The target is a winged helix-turn-helix domain-containing protein from Nocardioides, possibly just one domain of it. Its site combines helical surface with neighbouring loops, and the binder is a helical miniprotein of 72 residues. Every structure and outcome described here is computed, not measured.

Target sequence: MALTNGTRKRTPQTEFKPYIVALLQEVGGEQHVDDLFAELEARMEPILLPGDYETMPPQNEVRWRYNARWARKALVDDGLLMPPRRPGFWELTSEGRAIIVD

Starting binder: SLSAEEIKERLQEIFKKNPKKALEASKNFSKDYRAIKKAGSPEEQEELKRKNYKKLERFILTGKLESEEEEQ

Co-folded model of the target and the binder:
Amino acid sequence: MALTNGTRKRTPQTEFKPYIVALLQEVGGEQHVDDLFAELEARMEPILLPGDYETMPPQNEVRWRYNARWARKALVDDGLLMPPRRPGFWELTSEGRAIIVD
Amino acid sequence: SLSAEEIKERLQEIFKKNPKKALEASKNFSKDYRAIKKAGSPEEQEELKRKNYKKLERFILTGKLESEEEEQ
């Protein structure tokens, strides 16, 4: 655990990765980002920190959502999620469907 | 009792040590989150939030979810 000195605490992007994979596995391997983010918030709200709710300029996206999108990019690089191919949908690869998240 | 921020920080530490329990507990916690969002009055919402904080504190102290006893 590393807290940034002198700044508001926030959840590192790597913490989102197992939740994203697990949620996508539960819903059959793909999900629209709006529904995925609603479930991520519901599951992770007890651990989301004040810095996670700050809006990020210039897009004004909430920081935890921004970090979840970076976690997706890392999962694509890991071979667990498909590169974007359907607008708004996040999608597991065959490898992502098969791994055990624990 | 712990503040909301202290609860969140302690939960993060527990979850880092046990990712399987983290994913399992988060499923349970999502039900409470949704119940709070669906509350029909401000009074009900505040009561549900109060119960939720007590549940989270108990989980921090004991490592056990209320749902392991209440979801039967």

The binder's first two helices make nearly all the contacts, notably with the target's Tyr19, its helix around Ala42 and Arg43, and the loop holding Pro46 and Ile47. Each round alters the running best, initially this starting design, and is compared with it.

Round one puts arginine in place of the binder's Glu13, which has no steady target contact, and isoleucine in place of Ser26, which rests against target Tyr19 and Arg43. Predicted binding is far weaker. No reliable pose emerges, and this pair alone cannot tell us which change is responsible.

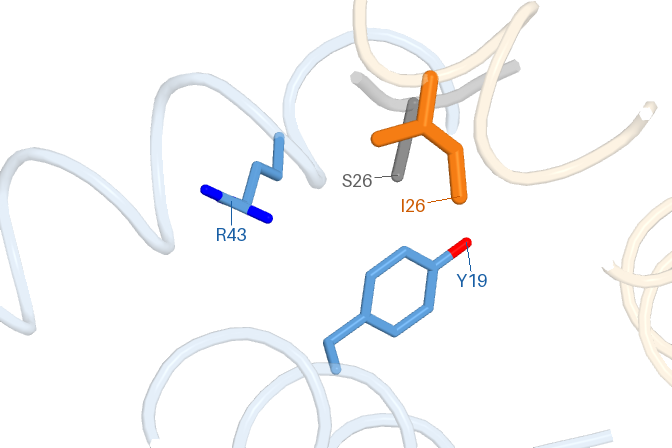
Isoleucine in place of Ser26 near target Tyr19 and Arg43, with the old side chain gray, the new one orange and target residues blue. Here and below, any dashes link polar atoms that lie close in one sampled model; some don't hold up in repeat predictions, and the text doesn't count them.

Round two tries arginine in place of Ala22, a second-helix residue that only grazes target Tyr19. This is expected to reduce affinity sharply. The complex has no dependable arrangement, perhaps because a long, charged side chain cannot fit where a methyl group sat.

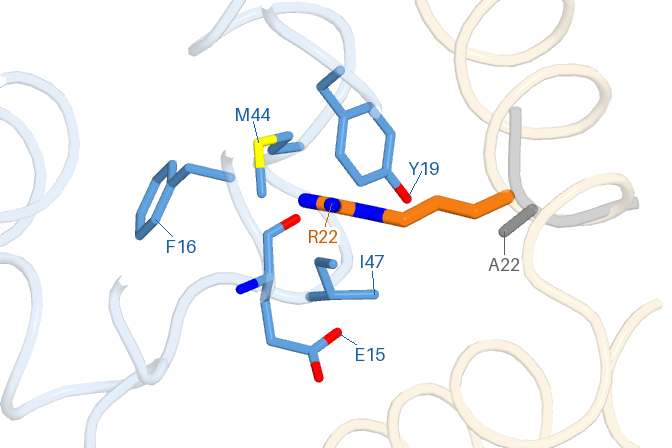
Arginine in place of Ala22, overlaid on the earlier pose near target Glu15, Phe16, Tyr19, Met44 and Ile47.

Round three puts aspartate in place of the same Ala22, at the edge of target Tyr19. Predicted binding is again much weaker, with no trustworthy pose. Since both charges fare badly, the position probably needs something small and uncharged.

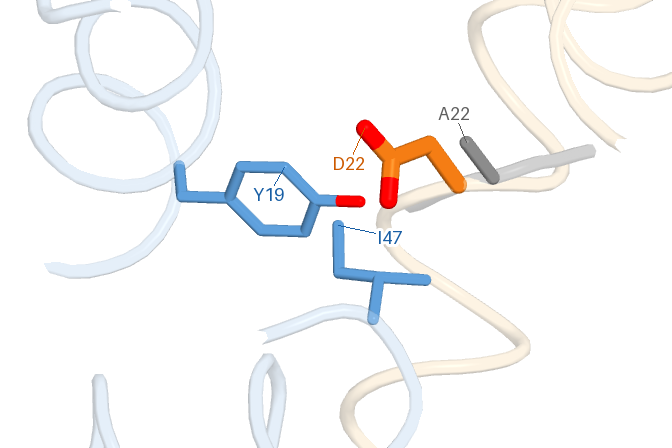
Aspartate in place of Ala22, overlaid on the earlier pose near target Tyr19 and Ile47.

In round four, arginine in place of Glu13 comes alone, at a first-helix position with no lasting partner on the target. The expected loss of affinity is large, and the pose becomes uncertain. Contacts do not explain this, but the change could account for round one without any help from isoleucine.

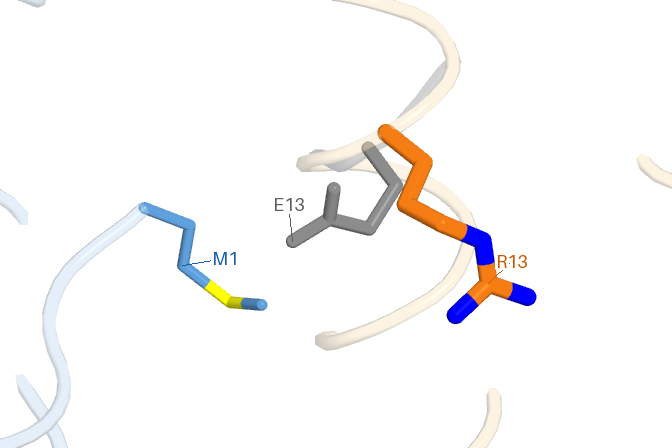
Arginine in place of Glu13, overlaid on the earlier pose with target Met1.

Round five has phenylalanine in place of Leu23, which lies in the second helix against target Tyr19, Ala22 and Val101. Predicted binding falls steeply. The ring keeps those partners and adds target Pro18, but the binder's Gln12, Lys20 and Ser26 lose their packing on target Leu49, Asp102 and Tyr19, respectively. The extra bulk may prop the surfaces apart.

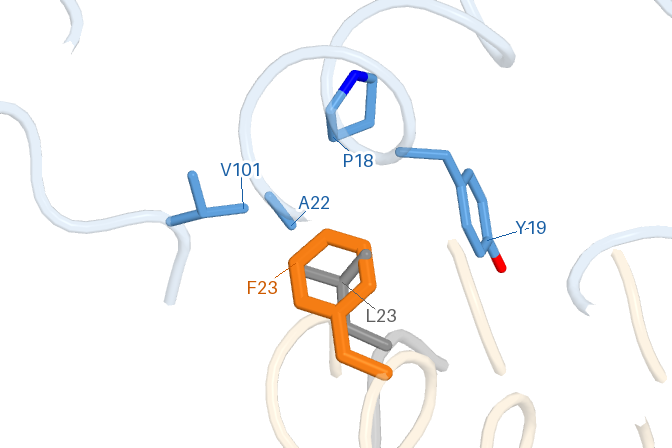
Phenylalanine in place of Leu23 among target Pro18, Tyr19, Ala22 and Val101.

Round six puts lysine in place of Gln12, a first-helix residue that hydrogen-bonds to target Thr11 and the Ile47 backbone while leaning on Ile47 and Leu49. Expected affinity is about the same. Lysine keeps the Thr11 bond and the packing, and trades the backbone bond for a salt bridge to target Glu15, apparently an even exchange. Glutamine stays.

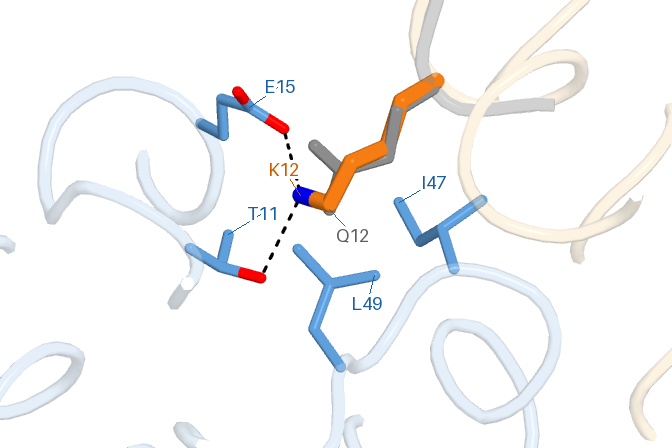
Lysine in place of Gln12, with target Thr11, Glu15, Ile47 and Leu49.

Round seven combines tryptophan in place of Phe29 with methionine in place of Leu56. The old residues, from the second and third helices, both press on target Pro46. Predicted binding is stronger, and the pair enters the running best. Both new side chains still meet Pro46. A broader ring and a flexible nonpolar neighbour may fit the proline more closely, though neither can be credited separately.

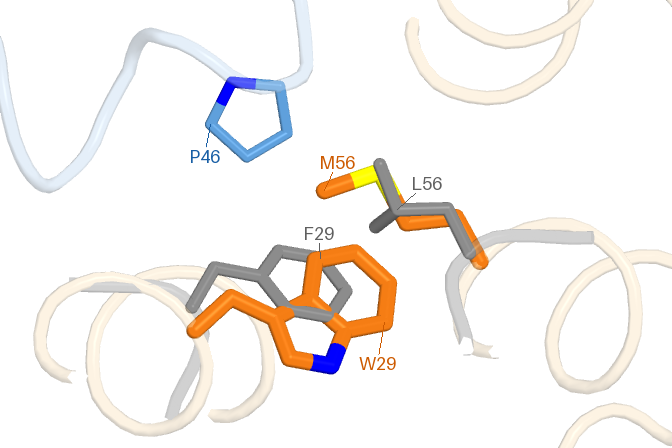
Tryptophan in place of Phe29 and methionine in place of Leu56, beside target Pro46.

Round eight tries leucine in place of Gln12, with its hydrogen bonds to target Thr11 and Ile47 and its packing on Ile47 and Leu49. The change is expected to enhance affinity and is carried forward. Leucine gives up both bonds and Leu49, lying instead against target Glu15 and Ile47, while the binder's Lys8 shifts its packing from target Ile47 to Glu45. Covering Ile47 with a nonpolar group is probably worth more than the polar links of glutamine or lysine, which compete with water.

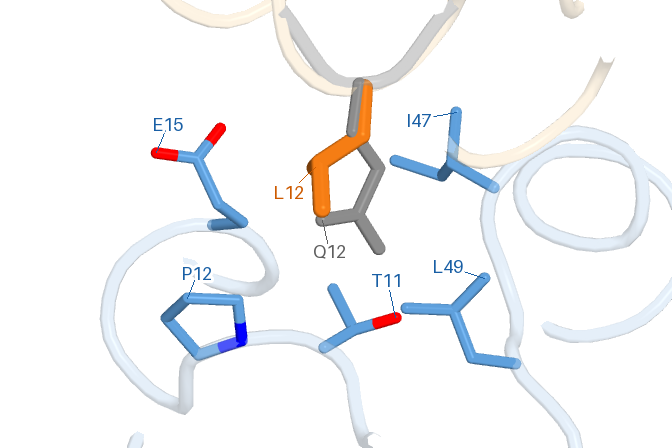
Leucine in place of Gln12, with target Thr11, Pro12, Glu15, Ile47 and Leu49.

Round nine brings tyrosine in place of Lys8 and aspartate in place of Pro19. The lysine forms a salt bridge with target Glu45, hydrogen-bonds to the backbone of Glu45 and Leu48, and lies along Glu45 and Pro46; the proline touches target Asp102. Predicted binding is much weaker, and no convincing pose remains. Losing the lysine's network could be the cause, as could setting one aspartate beside another.

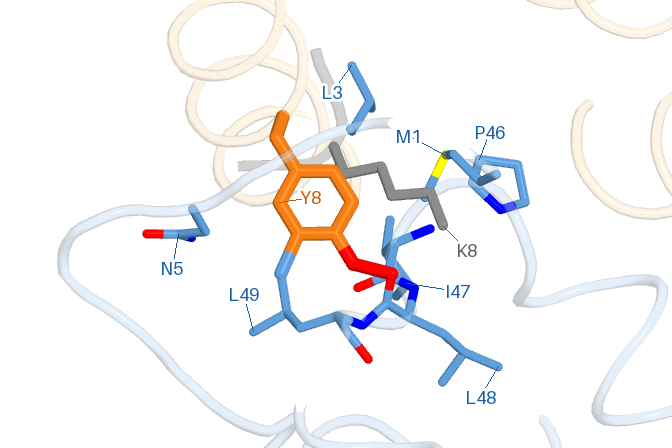
Tyrosine in place of Lys8, with target residues including Pro46, Ile47, Leu48 and Leu49.

Round ten puts lysine in place of both Leu12, which contacts target Glu15 and Ile47, and Ser26, which contacts target Tyr19 and Arg43. A large drop in affinity is expected, with the binder's placement unresolved. Lysine at position 12 was tolerated earlier, so suspicion leans toward Lys26, whose charge would sit near target Arg43, although the leucine's advantage is lost too.

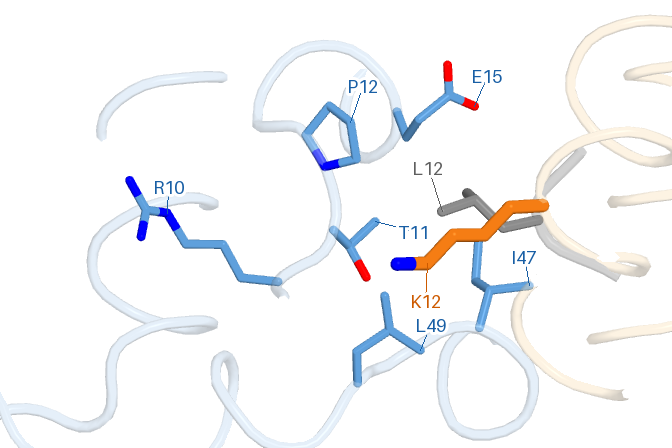
Lysine in place of Leu12, overlaid on the earlier pose near target Thr11, Glu15, Ile47 and Leu49.

Round eleven pairs glutamine in place of Leu12, next to target Glu15 and Ile47, with phenylalanine in place of Leu23, next to target Tyr19, Ala22 and Val101. Predicted binding weakens greatly, and the pose is unreliable. This fits the earlier single changes, in which leucine outdid each of these replacements.

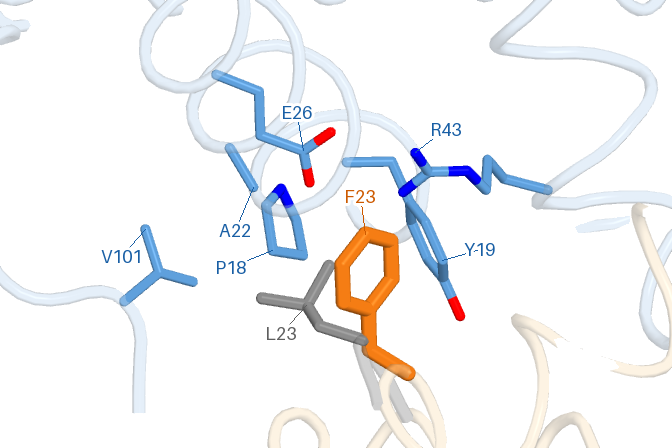
Phenylalanine in place of Leu23, overlaid on the earlier pose near target Pro18, Tyr19, Ala22 and Val101.

Round twelve has phenylalanine in place of Lys8, the partner of target Glu45, Pro46 and Leu48, and asparagine in place of Ser30, which sits against target Ala42 and Arg43. Together they are expected to reduce affinity severely, and no settled pose is found. Phenylalanine can make none of the lysine's polar bonds, and asparagine may crowd the target helix; their effects cannot be separated.

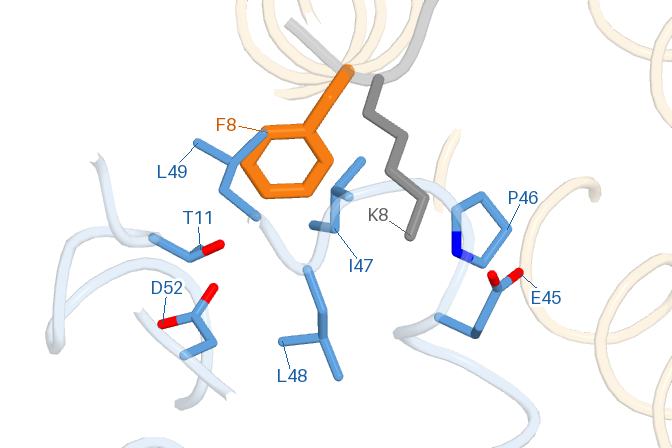
Phenylalanine in place of Lys8, overlaid on the earlier pose near target Glu45, Pro46, Ile47 and Leu48.

Round thirteen tries arginine in place of Lys16, which lies against target Glu15 from the first helix. Predicted binding is essentially unchanged, so lysine remains. Arginine makes the same contact, suggesting that either long, basic side chain serves.

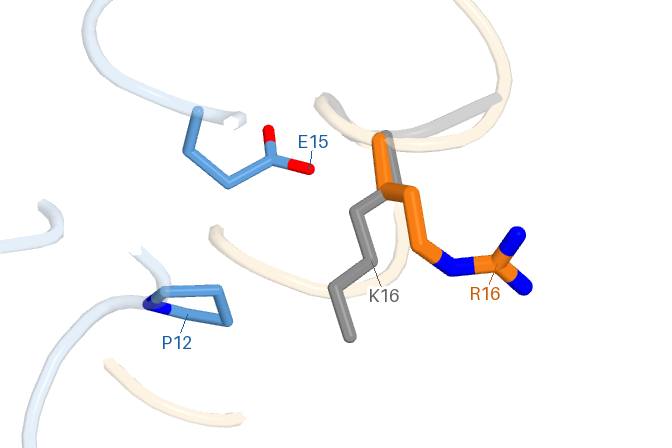
Arginine in place of Lys16, near target Pro12 and Glu15.

Round fourteen puts tyrosine in place of Pro19, which touches target Asp102 from the start of the second helix. Expected affinity is far lower. The new ring meets target Pro18 and Tyr19 instead, and the binder's Ser26 gains a hydrogen bond to target Arg43. However, the binder's Glu5, Lys8 and Leu12 lose packing on target Pro50, Glu45 and Glu15, respectively. The ring may displace the first helix, or the proline may be needed to shape the turn.

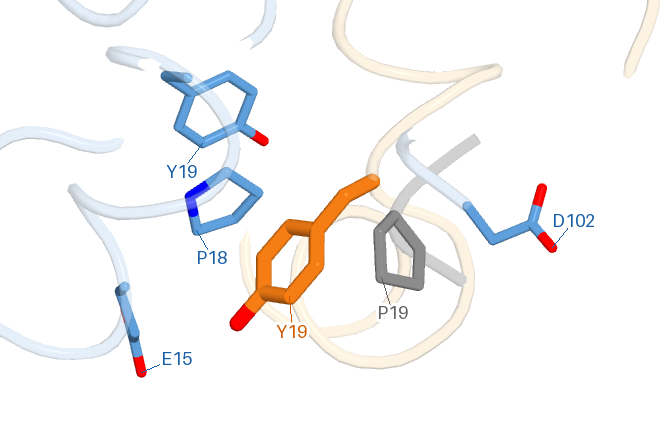
Tyrosine in place of Pro19, with target Glu15, Pro18, Tyr19 and Asp102.

Round fifteen has isoleucine in place of Leu23, the neighbour of target Tyr19, Ala22 and Val101. Predicted binding holds about level, and leucine is retained. Isoleucine exchanges target Val101 for Pro18, while the binder's Lys27 leaves target Arg43 for a salt bridge with target Glu26. This patch seems to accept an aliphatic group of leucine's size more readily than a ring.

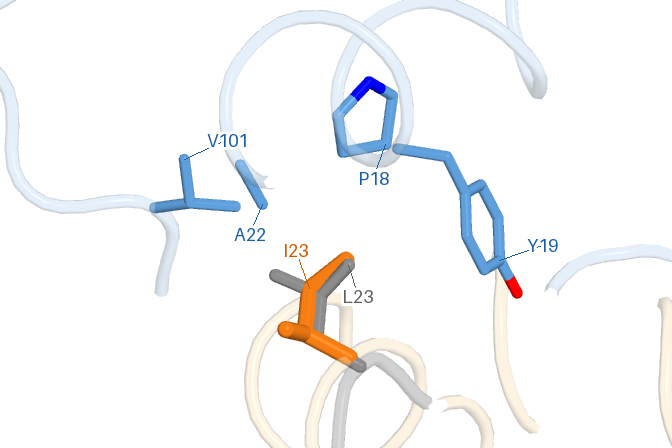
Isoleucine in place of Leu23 among target Pro18, Tyr19, Ala22 and Val101.

Round sixteen combines glutamine in place of Glu9, which forms a salt bridge with target Lys9, and aspartate in place of Ser26, beside target Tyr19 and Arg43. The pair is expected to reduce affinity markedly, and it yields no credible pose. Losing the salt bridge may matter, as may burying a charge at position 26, even near an arginine.

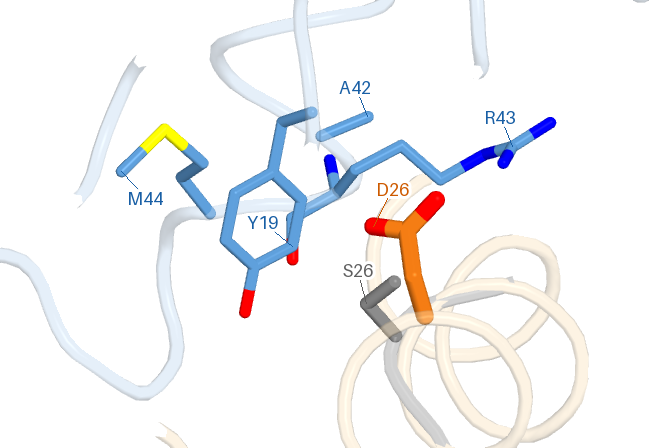
Aspartate in place of Ser26, overlaid on the earlier pose near target Tyr19, Ala42, Arg43 and Met44.

The best design overall is the one from round eight, carrying Leu12, Trp29 and Met56. Its modelled interface is confident, and its predicted binding is far stronger than the starting design's.

Final binder: SLSAEEIKERLLEIFKKNPKKALEASKNWSKDYRAIKKAGSPEEQEELKRKNYKKMERFILTGKLESEEEEQ

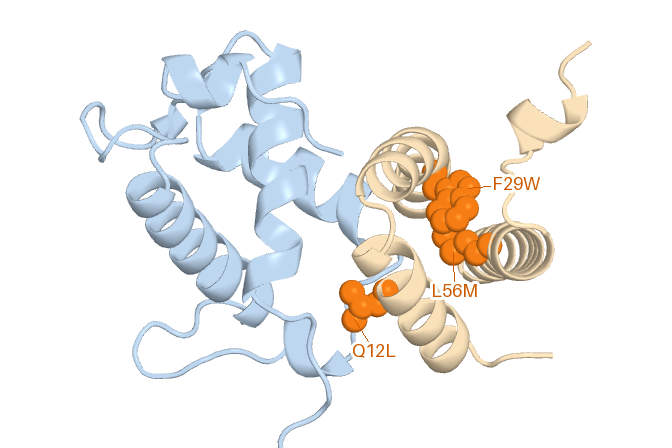
The final complex, with the target pale blue, the binder pale orange and the side chains that differ from the start as orange spheres.

For this target, the predictions favor nonpolar cover over Pro46 and Ile47: the binder's Trp29 and Met56, as a pair, join its Leu11 on the proline, and its Leu12 joins Phe15 on the isoleucine. They also favor leucine or isoleucine at binder position 23, against target Tyr19 and Ala22, and accept lysine or arginine at binder position 16. Around this core, the best design keeps polar links from its Lys8, Glu9, Tyr33 and Arg34 to target Glu45, Lys9, Glu41 and Glu39, respectively, though none was tested alone.

The predictions argue against charge at binder position 22, arginine at 13, tyrosine at 19 and phenylalanine at 23. Keeping the binder's Lys8 and its small Ser26 and Ser30 also looks prudent, with the caution that each was only ever replaced alongside another change.